Student: The target is SPbeta prophage-derived stress response protein SCP1 from Bacillus subtilis.

Target sequence: MEFKVGQDVSEIWNIHGSILPEVLMYMFPRSDESYDWEFVNDNGRHIFTAWRKSEPIPTLEEIEKAAIELEEKKNAPKPKTLEERVADLEKQVAYLTSKVEGTN

Starting binder: SPRRTRTYIVRRYEEEEDDGTASVIISRTLRNGREVIRAATVPISDLRYYAEDTYIVDLEDNYDDEEEDDQ

A model of the two together, with the target as the first chain:
Amino acid sequence: MEFKVGQDVSEIWNIHGSILPEVLMYMFPRSDESYDWEFVNDNGRHIFTAWRKSEPIPTLEEIEKAAIELEEKKNAPKPKTLEERVADLEKQVAYLTSKVEGTN
Amino acid sequence: SPRRTRTYIVRRYEEEEDDGTASVIISRTLRNGREVIRAATVPISDLRYYAEDTYIVDLEDNYDDEEEDDQ
Repeated sequence: MEFKVGQDVSEIWNIHGSILPEVLMYMFPRSDESYDWEFVNDNGRHIFTAWRKSEPIPTLEEIEKAAIELEEKKNAPKPKTLEERVADLEKQVAYLTSKVEGTN
Repeated sequence: SPRRTRTYIVRRYEEEEDDGTASVIISRTLRNGREVIRAATVPISDLRYYAEDTYIVDLEDNYDDEEEDDQ
């Protein structure tokens, strides 16, 4: 299969635990236009219908590699958000507070 | 211009960028049952709450559920 505008891409729509749009967004996170590319789902057939970026359309090999990288990223431990770090600190303060009450 | 603004449903929401935009995967179902799927970067201010756990954004497109005036 060749990855080009007009292609039925149904066979690669689900790829390494992601969908093809997710993989493309990972590969091209910046937008030159209000939208960069498009697919149409025609009764279960997914057709690649537009590419508006100035970069060339990626090859299937590049898409496959990116899908594997994205899968690895999704499976990696996430850095804690500020909210998560605050929640951890609040738990630590509560624990330490309970110990202090026991000493005085 | 006969081009029309259409409402897309946000299907996936990626992490926010520092410039006040978000990367989104969005879709719209046409009257003929076909689904248009796009990835876009949009201002967060353009995202609107539609229903429980659902956000929408308005974008122009050329998929017409109604006849366009070509003349």

Tutor: Every structure and every effect on binding described here comes from computation, not from experiment.

Student: What does A39G, in the binder's third strand, do in the first round?

Tutor: The modelled interface improves, and this becomes the current lead. Ala39 rests against target Trp37 and makes a backbone hydrogen bond with target Asp36. Glycine keeps that bond and, as the pose shifts, adds one to Trp37's backbone. Removing the methyl group may let the backbones pair more closely.

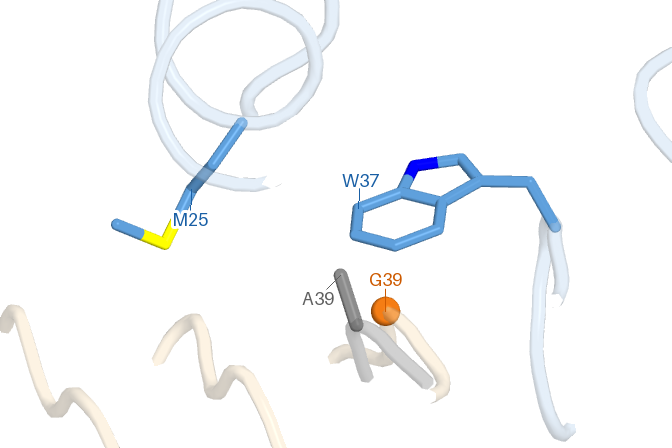
A39G near target Met25 and Trp37, with the old side chain gray, the new one orange and target residues blue. The close-ups each come from a single predicted structure, whose polar contacts are dashed; the text goes by what most predictions agree on, which may be fewer bonds.

Student: And N62P, in a binder loop?

Tutor: It is predicted to bind worse, so Asn62 stays. Asparagine has no consistent partner, whereas proline meets target Tyr35, as do binder Leu59 and Glu60. But the binder shifts, parting its Ser23 from target Met25 and its Thr41 from target Ser31. Those losses may outweigh the gains.

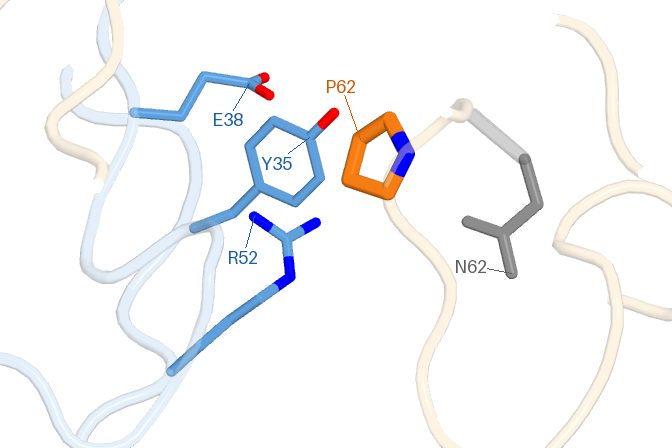
N62P near target Tyr35, Glu38 and Arg52, with the old binder overlaid on the new pose.

Student: What about G39Q, back in the third strand?

Tutor: The modelled interface deteriorates. Glutamine touches target Met25 and Trp37 and hydrogen-bonds to Trp37 and the backbone of Phe28. However, glycine's backbone bonds to target Asp36 and Trp37 disappear, suggesting that side-chain contacts are a poor exchange here.

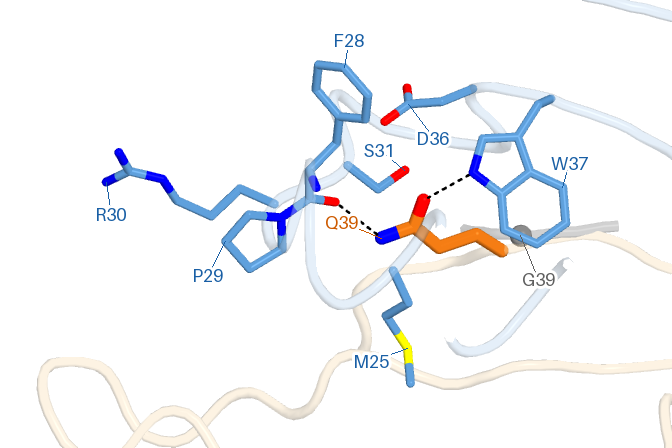
G39Q among target residues including Met25, Phe28, Asp36 and Trp37.

Student: How does E14Q fare in the first strand?

Tutor: Predicted binding is worse, so Glu14 remains. Glutamate only grazes target Met25; glutamine lies against Met25 and Glu22 and bonds to the latter's backbone. Yet the pose moves, breaking binder Arg34's salt bridge to target Asp42 and hydrogen bonds to target Pro29 and Asp36, which may explain the setback.

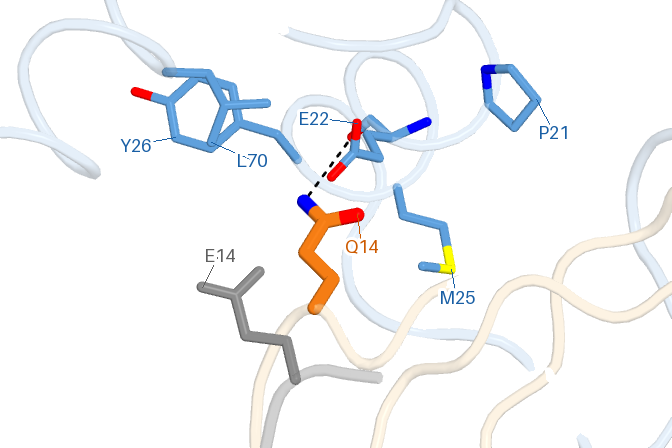
E14Q near target Glu22 and Met25, with the old binder overlaid on the new pose.

Student: What happens with V36N in the third strand?

Tutor: This replacement is predicted to bind worse and is dropped. Both side chains sit against target Glu38, and asparagine even adds a hydrogen bond to it. Perhaps a nonpolar residue suits this spot better, since an amide must give up water to make that bond. Binder Glu66 also ends up near the similarly charged Glu38.

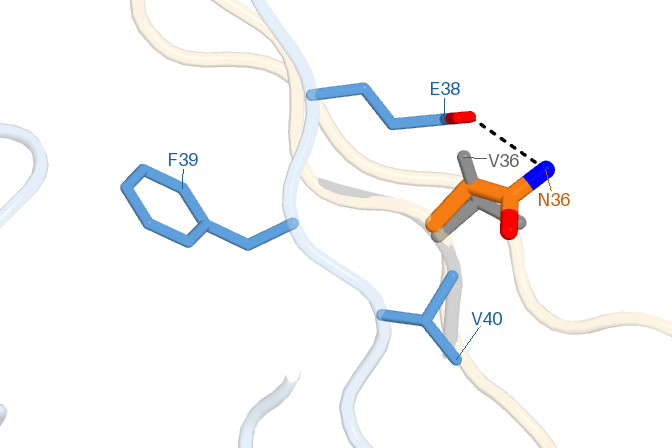
V36N beside target Glu38, Phe39 and Val40.

Student: And G39I?

Tutor: The modelled interface deteriorates, leaving glycine in place. Isoleucine presses against target Met25, Asp36 and Trp37 but forfeits the backbone bonds. Alanine, glutamine and isoleucine all trail glycine, so the difficulty seems to be size more than polarity.

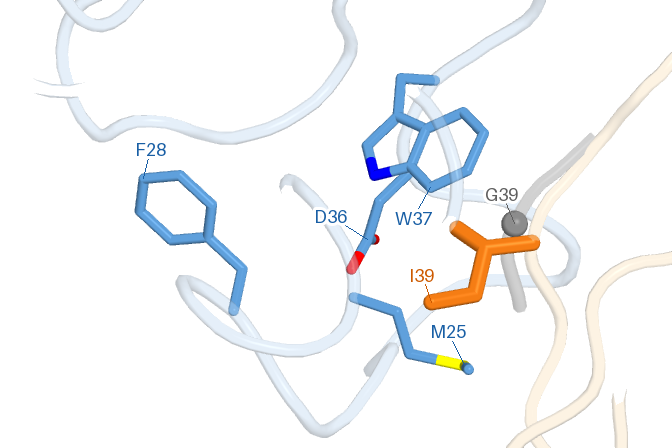
G39I with target Met25, Phe28, Asp36 and Trp37.

Student: What does R34Y do in the same strand?

Tutor: It is predicted to bind far worse, and Arg34 is kept. Arginine lies along target Val40 and Asp42, forming a salt bridge with the aspartate. Tyrosine finds no lasting contact, and the binder adopts a different pose. The long, positive side chain probably anchors this end of the strand.

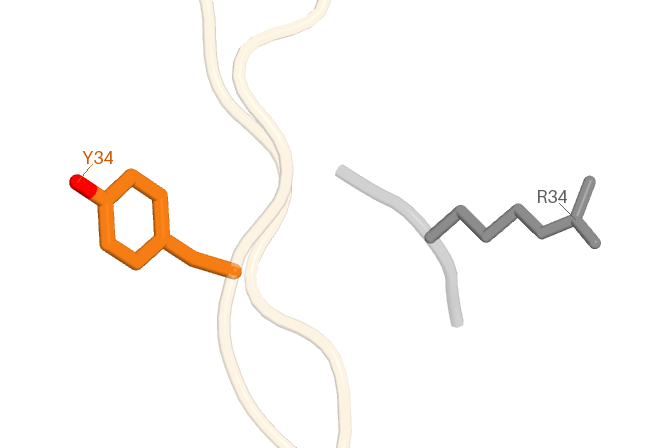
R34Y with the old binder overlaid on the new pose and no target residue near enough to draw.

Student: How about E14M in the first strand?

Tutor: The modelled interface improves, so Met14 joins Gly39 in the current lead. Where glutamate only brushes target Met25, methionine settles against both Met25 and Glu22. The pose shifts, bringing binder Arg12 onto target Ile19 and binder Ile37 onto target Pro21, although Gly39's backbone bonds and binder Ser23's bond to target Pro29 are lost. Glutamine also removes the charge yet fares worse, so the benefit plausibly comes from methionine's flexible, nonpolar chain.

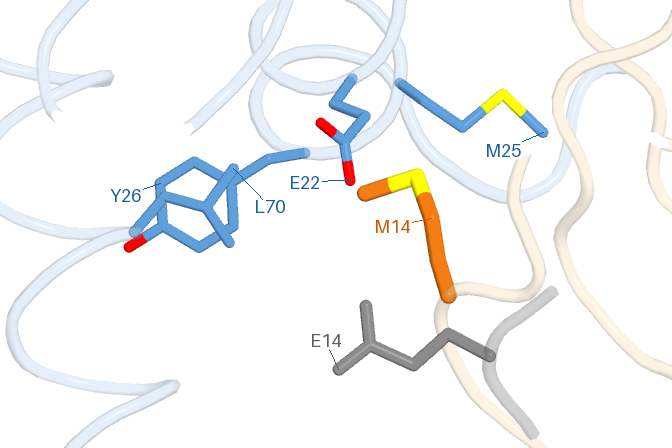
E14M near target Glu22, Met25 and Tyr26, with the old binder overlaid on the new pose.

Student: What comes of A40W in the third strand?

Tutor: Predicted binding is slightly worse. Alanine skims target Met25 and Ser34, while tryptophan reaches target Glu33 and Tyr35. Binder Arg38 no longer lies against target Glu38, which may offset what the large ring adds.

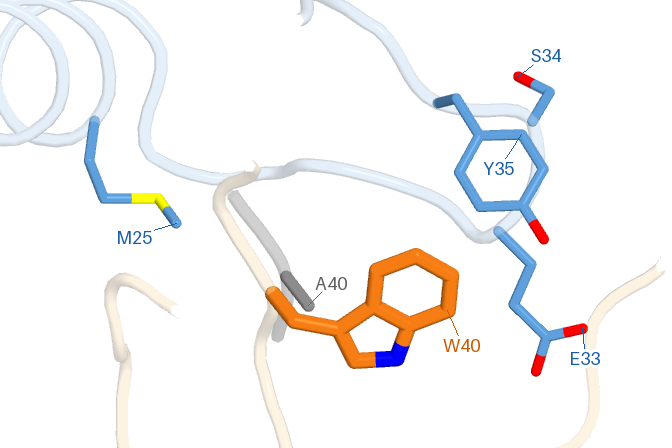
A40W with target Met25, Glu33, Ser34 and Tyr35.

Student: And A40F at that position?

Tutor: Again the modelled interface deteriorates slightly, so Ala40 stays. Phenylalanine replaces alanine's light touches with fuller contact against target Arg30, Ser34 and Tyr35. The contacts don't explain the decline, but neither aromatic ring pays off here.

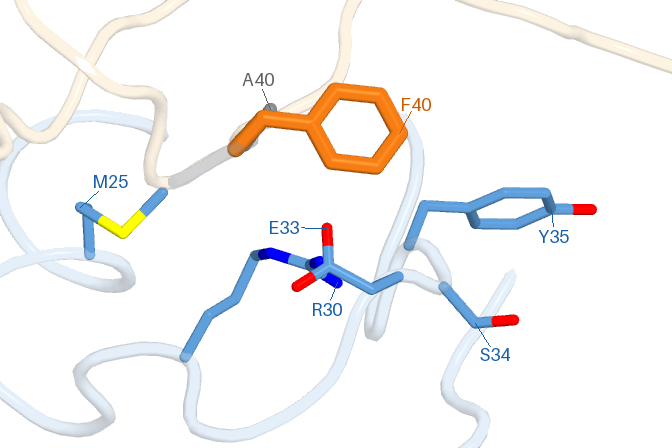
A40F near target Arg30, Ser34 and Tyr35.

Student: What about S23P in the second strand?

Tutor: That design is predicted to bind far worse and is set aside. Serine and proline both touch target Met25, but binder Arg12 loses its contact with target Ile19 and Glu22, including the salt bridge. Proline restricts the backbone and lacks an amide hydrogen, so it may distort the sheet that positions Arg12.

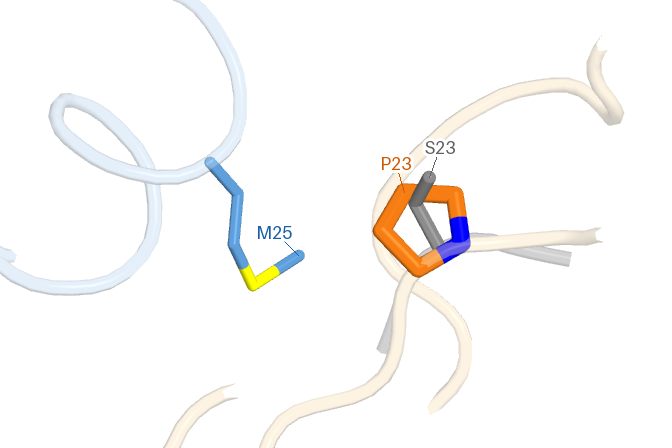
S23P beside target Met25.

Student: How does the round with R3K, in a loop, turn out?

Tutor: Predicted binding is essentially unchanged, and the current lead keeps Arg3. Arginine has no regular partner in that design, and lysine only just reaches target Glu33. Exchanging positive residues at the fringe seems to matter little.

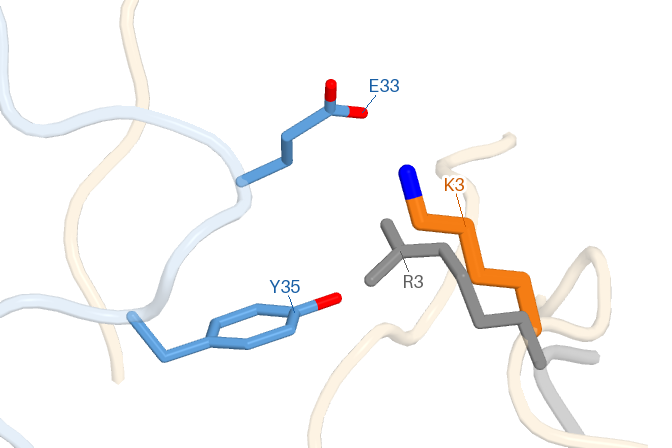
R3K near target Glu33 and Tyr35.

Student: And I25Y in the second strand?

Tutor: The modelled interface holds about level, so Ile25 is retained. Isoleucine covers target Pro21, Glu22 and Met25; tyrosine covers target Ile19 and Pro21. Meanwhile binder Arg12 leaves Ile19 and binder Ile37 leaves Pro21, so contact appears to be redistributed without a net gain.

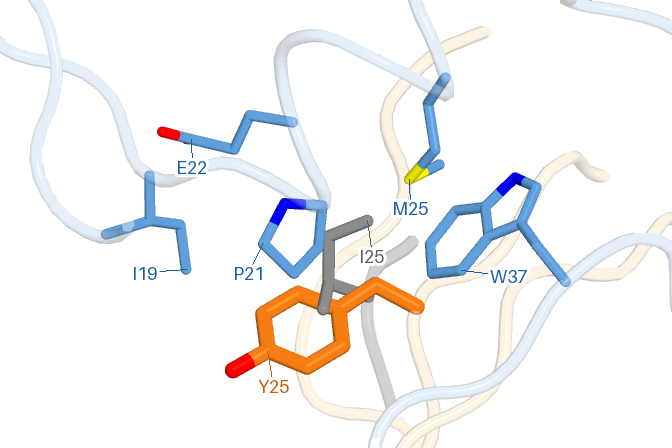
I25Y near target Ile19, Pro21, Glu22 and Met25.

Student: What does E35H do in the third strand?

Tutor: It is predicted to bind about equally well and isn't adopted. Histidine rests against target Asn41 instead of making glutamate's additional hydrogen bond to it. The backbone bond to Asn41 survives, and may matter more than the side chain.

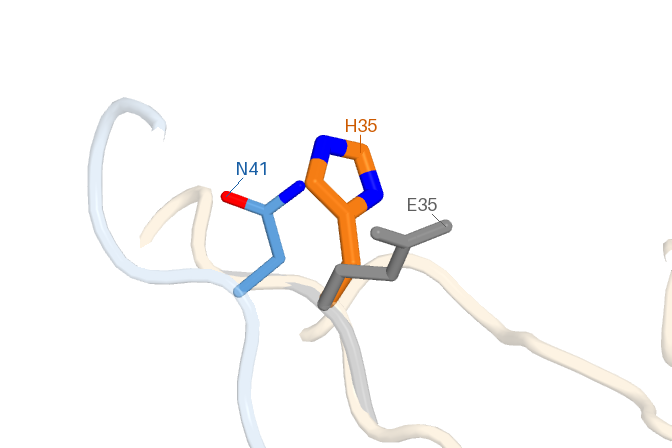
E35H beside target Asn41, with the old binder overlaid on the new pose.

Student: And V36L, one position along?

Tutor: The modelled interface improves slightly, and Leu36 enters the current lead. Like valine, leucine leans on target Glu38, so no new partner explains the gain. A longer nonpolar side chain may cover the glutamate's carbon stem better, which would also fit polar asparagine's poorer showing.

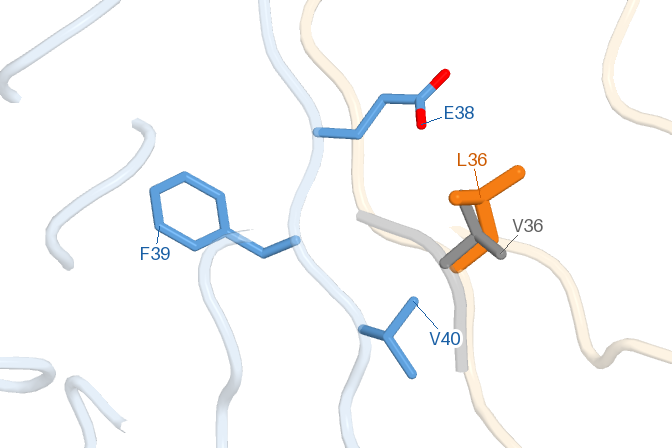
V36L beside target Glu38, Phe39 and Val40.

Student: Which design is best overall?

Tutor: The one carrying A39G, E14M and V36L. It is predicted to bind far better than the starting binder, and its interface is modelled with confidence.

Final binder: SPRRTRTYIVRRYMEEEDDGTASVIISRTLRNGRELIRGATVPISDLRYYAEDTYIVDLEDNYDDEEEDDQ

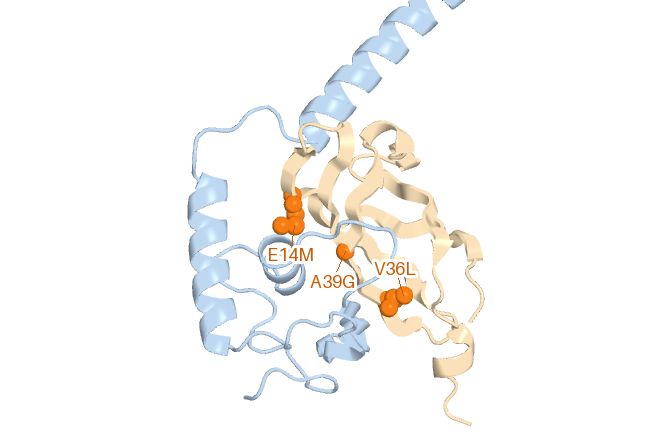
The final complex, with the target pale blue, the binder pale orange and side chains that differ from the start as orange spheres.

Student: So what does this target want from a binder?

Tutor: The predictions favor a strand that pairs with the target's own, through backbone bonds from binder Glu35 to target Asn41 and from binder Ile37 to target Phe39. Nonpolar Ile37 also sits against target Trp13 and Phe39. Positive binder residues meet acidic target ones: Arg34 with Asp42, Arg38 with Glu38, and Arg12 with Glu22. Of those three, only Arg34 is probed by a replacement.

They also favor nonpolar side chains at binder positions 14 and 36, with methionine against the target helix at Glu22 and Met25, and leucine against target Glu38. Binder position 25 meets the same helix with either isoleucine or tyrosine. Positions 39 and 40 do best small, as glycine and alanine, though neither is a steady contact in the final model.

The predictions argue against proline at binder positions 23 and 62, tyrosine in place of Arg34, and polar amides at 14 and 36. A new local contact is not enough by itself, so weigh it against what the rest of the interface gives up.